Researcher: Which surface of the target, an ASCH domain-containing protein, does this nanobody cover?

The target sequence is: MKTFVLTVSKTFPKSHKRAGQQTWFVEKINEAGMPISDEPIMGKKTHTIRSNYEFWEKRAKQINDGKAILSIRYWNGKPYNSKQVEFCQLSQIGVQKLTFYNNDINCPYVYEEDGVANYPIYGIEQIAKNDGLSLSDFKEWFKHYDLSKPMAIIHFTSFRY

The starting nanobody is: EVQLVESGGGLVQPGRSLTLSCAASGFIFTAYAMGWYRQAPGKQRELVAAINLVYTKYADSVKGRFTISRDNAKNSIYLQMNSLRPEDTALYYCARYNIWLGGAVDVWGQGTQVTVSS

Structure prediction before any mutation:
């Protein structure tokens, strides 16, 4: 049984105007995994977004076929220079392709898992909310990303766009 | 094998206290939210208390009387039950939550009986 690792950030990155402030991602993911309420104080984080869609599509297949497990972790200090702490383990994930028309963060396209392209019913506001960020923090977080290449929405739950 | 084993149930008089324990095995304990449920005869199973890394939640009927806690070193959760009432009589179950299912329970223990009567 292979273990794939997905790290989440406890603080906003140096390139963000909120650098060093708490994201509360660990808490928001934990809230998604417990039936406390529909409107928790911290909000929920039900997915994360990563570069390299094809890489995550392959990992998702191995996880969902029972050949691997996904370990979700945070750094107990500086990223890549401290201990990783596992706080969530998944034996199933979903992966949807995310692209942006003309590299515009306001123009997302989310594809069904069978590869059929959909003009999303959901706007960037809903994507940011499910990623555990305000819209303004989401746009700031991704401002340095290469939006010309497909990204992966990695779902922790069974929800799909 | 994922297992949840409850203990600590028994017969107690009203107004007394009891502590339930649930020992977990076969999974990384800190990676999951956990809870206590109860079921009285002829009634539906109901949430008593739940706990994750940072939050606790209680049913209104037990707030101020019951306390859920966890000990990650012992892979266990506990339910401290104070000021017990006859209506707390039920079979108490330990539960593990699954984020994939939107936070639904995917593993149940076999339960431990709590009976409150004179």

Modeller: It covers a helix and loop from target E27 to I36, a strand and loop around C88 to I93, and a loop bearing T157 and S158. Numbering is sequential along each chain, with no antibody scheme. All structures and binding outcomes here are computed, not measured.

Researcher: With the starting nanobody as the reference, is G103Y a downgrade?

Modeller: Yes, a large predicted downgrade. Binder G103, in CDR3, lightly brushes target A32 through P35. With tyrosine, no reliable binding pose emerges, perhaps because a ring needs more room than glycine leaves.

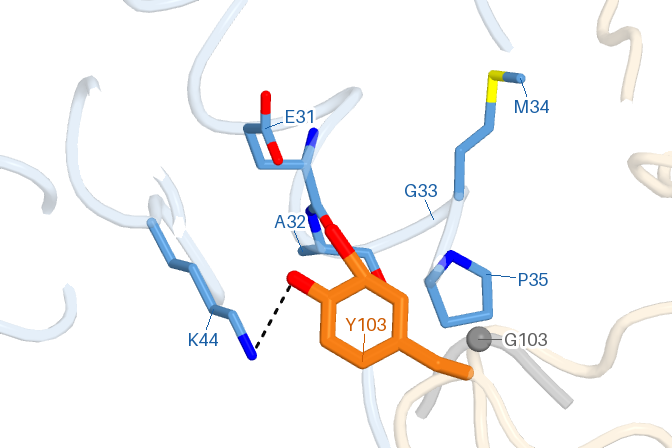
G103Y near target A32 through P35, with the old residue gray, the new orange and the target's residues blue. Each close-up shows one of several predicted models, with close polar atoms joined by dashes; the text counts only contacts that most of the models share.

Researcher: True or false: G102D/G103Y strengthens binding.

Modeller: False; predicted binding is far weaker. Binder G102 grazes target A32, and replacing both glycines leaves the complex uncertain. G103Y is already damaging alone, so the aspartate's effect is unclear.

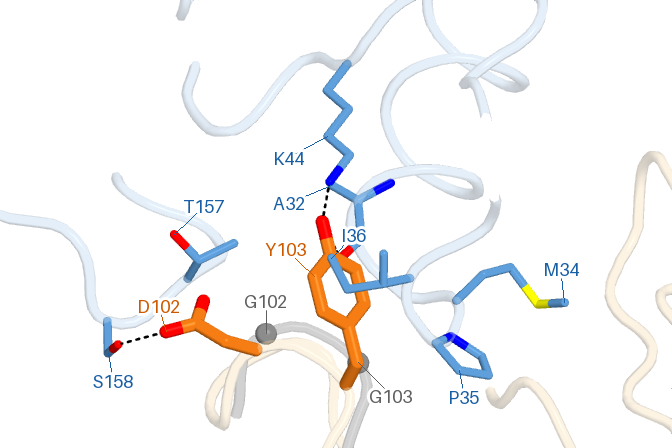
G102D/G103Y near target A32, M34, P35 and T157.

Researcher: Does A50V/G103F bind less well than the reference?

Modeller: Yes, far less well in the prediction. Binder A50, in CDR2, rests against target M34, but the variant has no dependable pose. A ring at 103 is again suspect, though the bulkier valine may contribute.

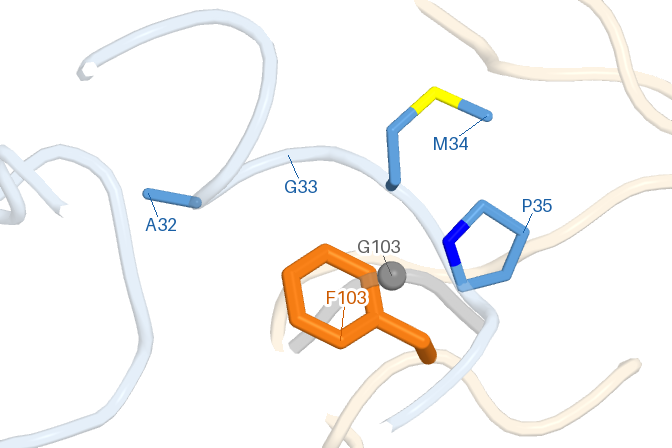
G103F beside target A32, G33, M34 and P35.

Researcher: What verdict would you give W100H?

Modeller: Neutral; predicted binding is flat. In CDR3, W100 hydrogen-bonds to target Q92 and lies against Q92, I93, T157 and S158. Histidine loses that bond and the I93 contact but keeps the backbone pairing with S158. New contacts, including a backbone bond from binder G103 to target A32, may compensate.

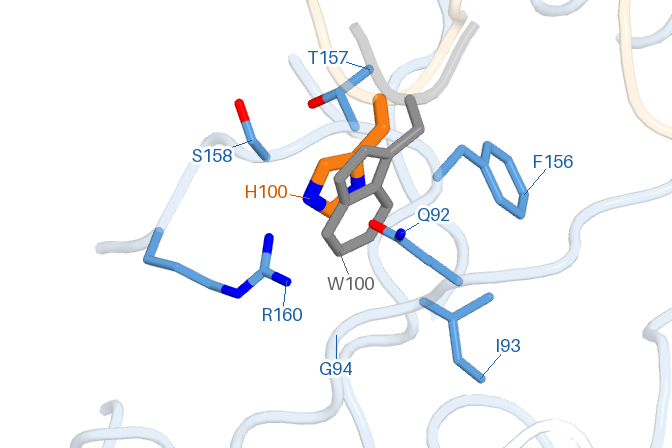
W100H among target Q92, I93, T157 and S158.

Researcher: Good or bad for binding: Y32T?

Modeller: Neither, as modelled. This CDR1 position trades a glancing contact with target Q89 for one with N30, suggesting the ring contributes little. Binder I28 now meets Q89, while binder A50 and Y97 leave target M34.

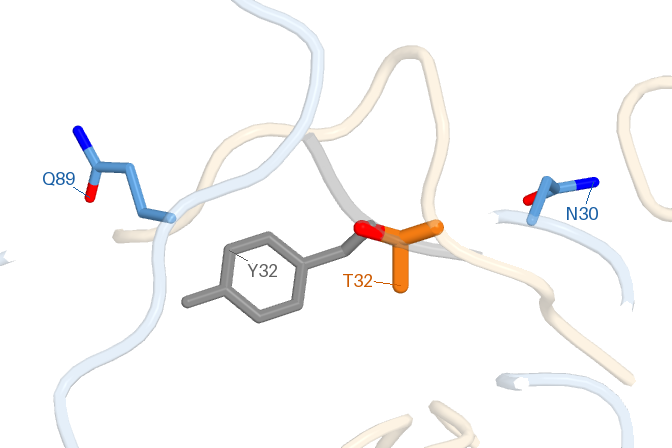
Y32T with target N30 and Q89.

Researcher: How does binding shift, if at all, with A31S/G102P?

Modeller: It is predicted to shift sharply downward. In the reference, binder A31 touches target C88 and G102 skims target A32; the variant cannot be placed reliably. Proline may restrict the CDR3 backbone, but its effect cannot be separated from serine's.

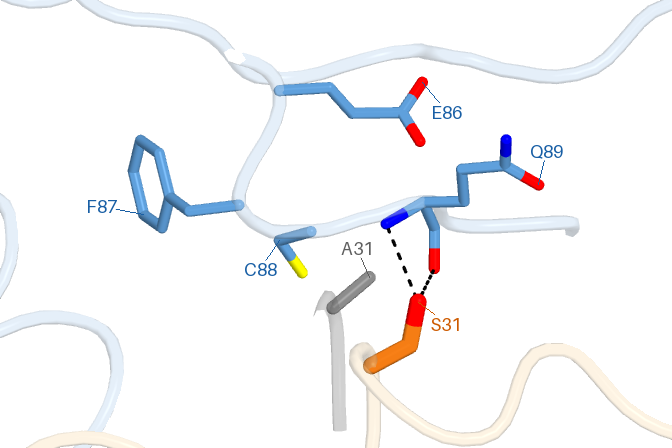
A31S near target E86 through Q89.

Researcher: Should A50M/N52H be considered a downgrade?

Modeller: Yes, a severe one by prediction. Both original CDR2 residues lean on target M34. Enlarging them together may crowd it, though there is no trustworthy pose to confirm that.

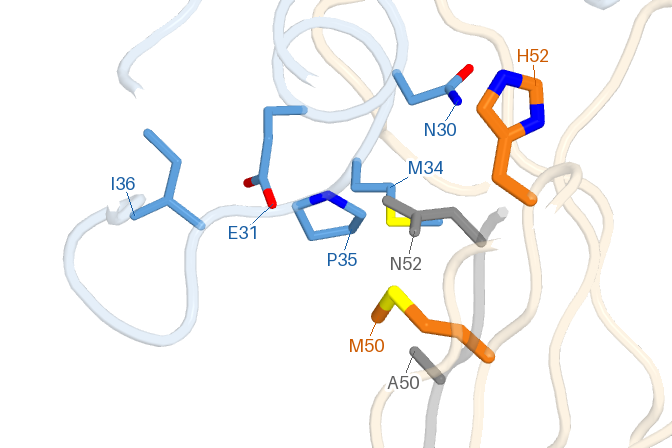
A50M/N52H around target N30, E31, M34 and P35.

Researcher: True or false: Y97W strengthens binding.

Modeller: False; computed binding is essentially unchanged. The CDR3 tyrosine contacts target M34 and P35, whereas tryptophan keeps only M34. Binder L53 gains contact with target E86, and binder G103 a backbone bond to target A32, possibly offsetting the loss.

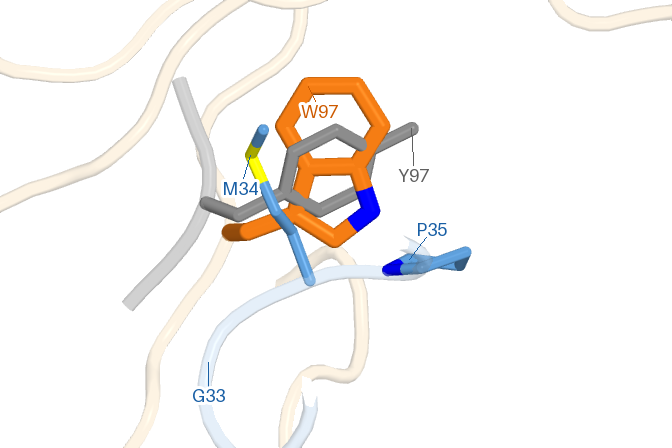
Y97W beside target G33, M34 and P35.

Researcher: Does I99N bind less well than the reference?

Modeller: No, about as well in the prediction. In CDR3, I99 makes nonpolar contact with target A32, G33 and L90. Asparagine instead hydrogen-bonds to target Q92, and the pose shifts, rearranging contacts around target M34. A polar interaction seems to stand in for the lost packing.

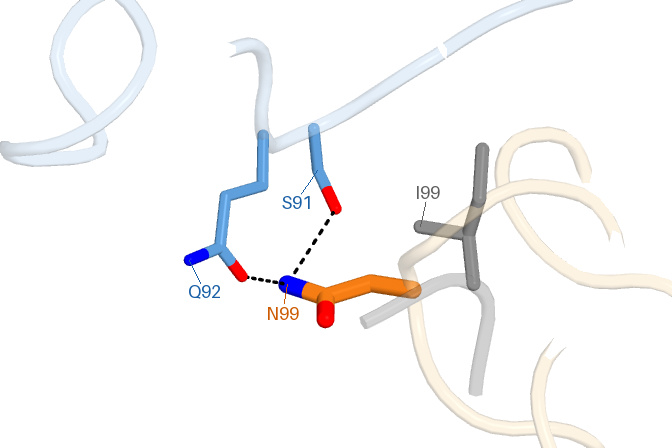
I99N near target S91 and Q92, with the old binder laid onto the new pose.

Researcher: What is your verdict on N52D/W100R?

Modeller: Unfavourable; predicted binding goes down. Charges replace neutral residues facing target M34 and the patch around Q92 and S158. Burying either could be costly, but without a credible pose the cause stays open.

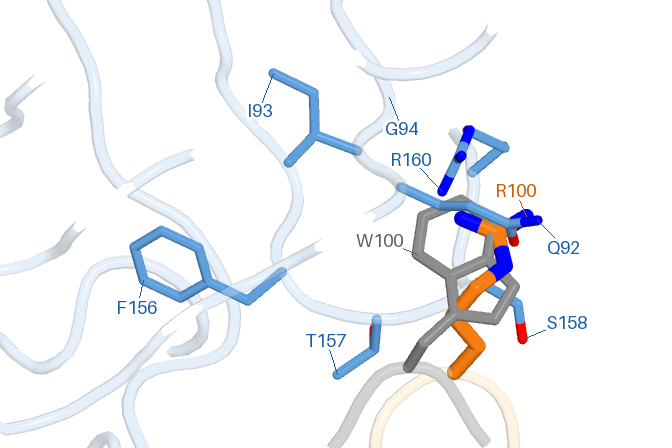
W100R among target Q92, I93, S158 and R160.

Researcher: Is Y32I good or bad for binding?

Modeller: Neither, by prediction. Like tyrosine, isoleucine only grazes target Q89, consistent with a peripheral position. Binder K57 gains a hydrogen bond to the backbone of target P35, while binder A50 and Y97 lose contact with target M34.

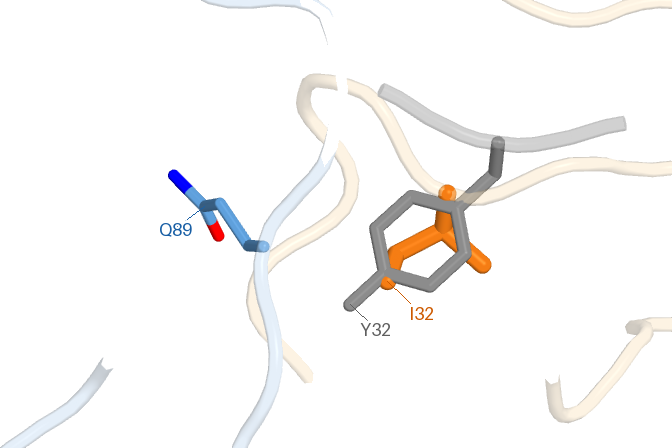
Y32I beside target Q89.

Researcher: Which way, if any, does G102I move binding?

Modeller: Steeply downward, as computed. Glycine's light touch on target A32 gives way to an unsettled complex. This substitution stands alone, suggesting that CDR3 needs glycine's small size or backbone freedom here.

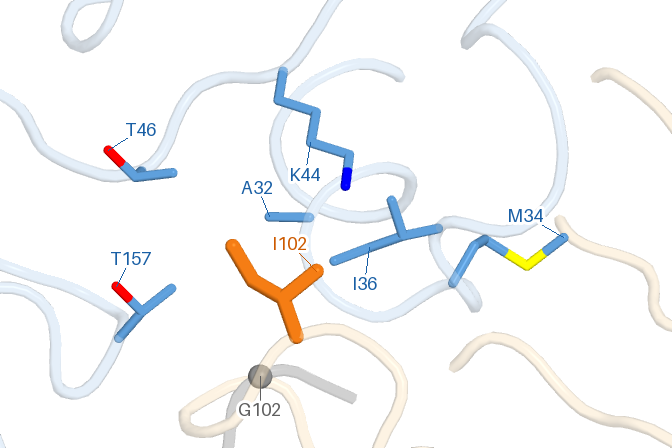
G102I near target A32, M34, I36 and K44.

Researcher: Would T30K count as a downgrade?

Modeller: No, a lateral move in predicted binding. In CDR1, T30 has no persistent target contact, and lysine only just reaches target E86, apparently too loosely for the opposite charges to help. The starting nanobody remains the reference.

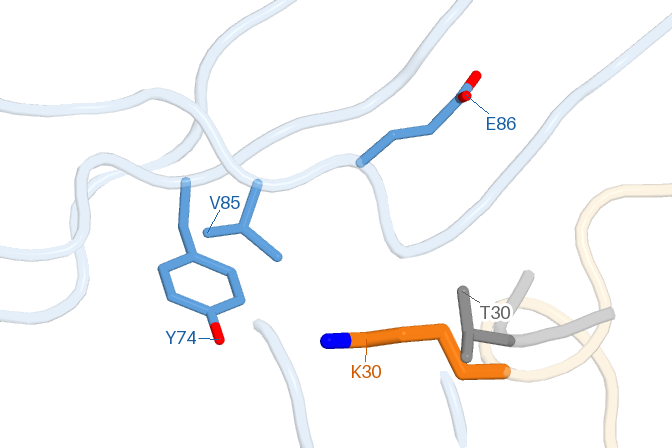
T30K near target Y74, V85 and E86.

Researcher: True or false: N52Y/V54K improves binding.

Modeller: False; modelled binding gets much weaker. Binder N52 and V54 originally sit against target M34 and E27. Lysine might seem suited to that glutamate, yet no convincing pose results. Tyrosine could be too bulky, but either substitution may be responsible.

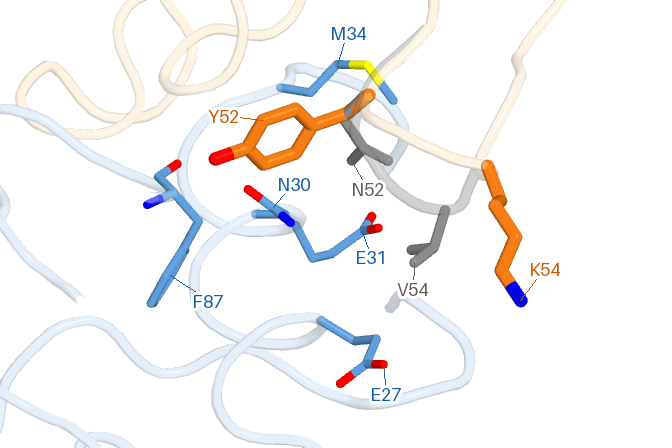
N52Y/V54K near target E27, N30 and M34, with the variant laid onto the earlier pose.

Researcher: Does A31V/Y97G bind less well than the reference?

Modeller: No, it is predicted to bind far better, and it becomes the reference. Where alanine touches target C88, valine reaches I69, Q89, L90 and S91. Glycine at 97 gives up the ring's contacts with target M34 and P35. Binder L53 also meets target E86, and binder Y55 hydrogen-bonds to target E27. Valine may fill its site better, and removing the ring may let the binder settle, but neither substitution can take the credit alone.

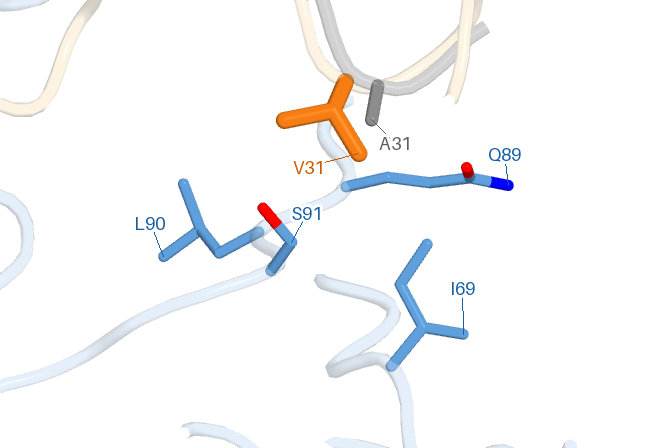
A31V among target I69, Q89, L90 and S91, with the old binder laid onto the new pose.

Researcher: On that reference, what verdict does V31I get?

Modeller: Unfavourable; expected binding falls. Isoleucine keeps target Q89 but loses I69, L90 and S91. Its extra carbon probably keeps it from seating as closely, so valine stays.

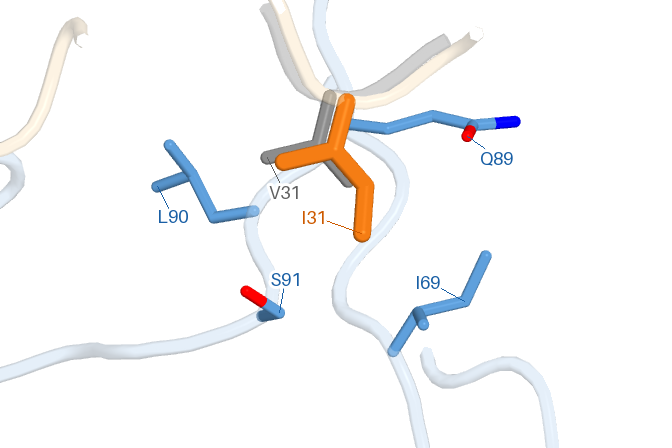
V31I with target I69, Q89, L90 and S91.

Researcher: Good or bad for binding: N52M?

Modeller: Good; predicted binding improves, and this variant becomes the reference. Asparagine hydrogen-bonds to target N30 and touches M34. Methionine gives up the bond but lies along N30, G33 and M34, where a flexible nonpolar chain plausibly fits better. Binder Y55 also switches its hydrogen bond from target E27 to E31, while binder V31 and V54 lose target I69 and F87, respectively.

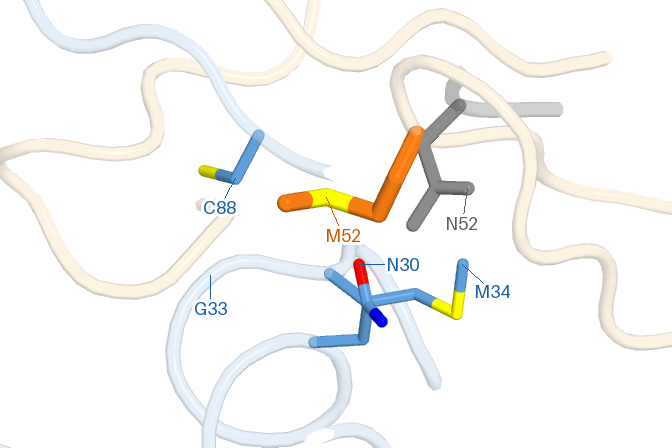
N52M among target N30, G33, M34 and C88.

Researcher: Does binding shift with V31T?

Modeller: Not appreciably, in the prediction. Valine now contacts target Q89 and S91; threonine keeps both and adds L90. Their similar branched shapes suggest that fit matters more here than strict hydrophobicity. Valine is retained.

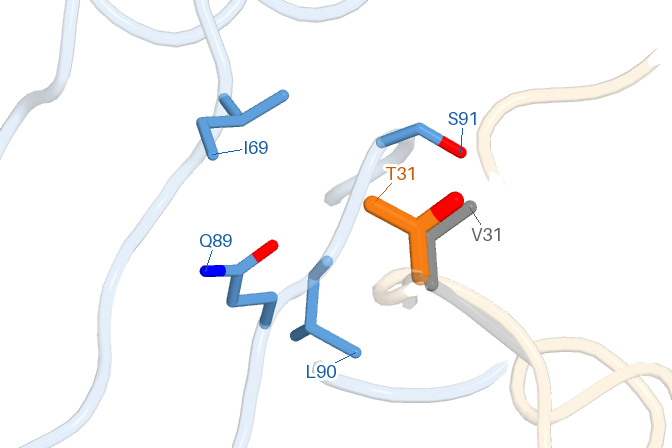
V31T beside target I69, Q89, L90 and S91.

Researcher: Which design is best overall?

Modeller: The one carrying A31V/N52M/Y97G, which has a confidently modelled interface and far better predicted binding than the start.

Its sequence is: EVQLVESGGGLVQPGRSLTLSCAASGFIFTVYAMGWYRQAPGKQRELVAAIMLVYTKYADSVKGRFTISRDNAKNSIYLQMNSLRPEDTALYYCARGNIWLGGAVDVWGQGTQVTVSS

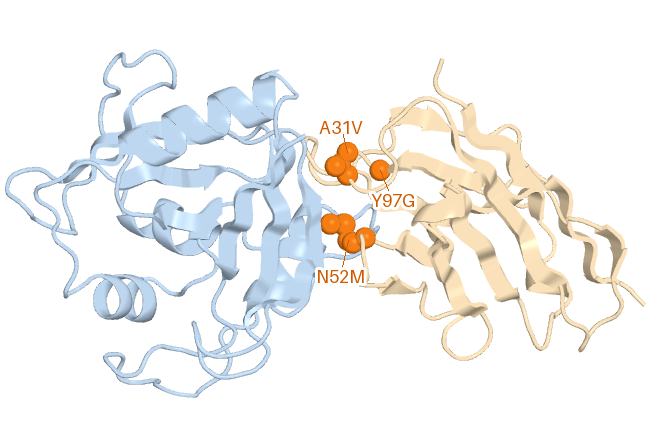
The final complex, with the target pale blue, the binder pale orange and the side chains changed by A31V/N52M/Y97G as orange spheres.

Researcher: What does this target want from a binder?

Modeller: The predictions favor a compact branched residue, valine or threonine, at binder 31 against target Q89 and S91, in combination with glycine at 97. At binder 52 they favor flexible, nonpolar methionine across target N30, G33 and M34.

Around these, binder L53 covers target E86 to C88, while binder Y55 hydrogen-bonds to target E31 and binder K57 forms a salt bridge with it, though no variant tests those three. Binder I99 meets target G33 and L90, and binder W100 pairs its backbone with target S158. In the starting design, these positions tolerate asparagine and histidine, respectively, and the substitutions at 30 and 32 make little difference.

The predictions also favor keeping binder G102 and G103, and avoiding isoleucine at 31. Aspartate or a ring at 52 deserves caution, although that evidence comes only from paired substitutions.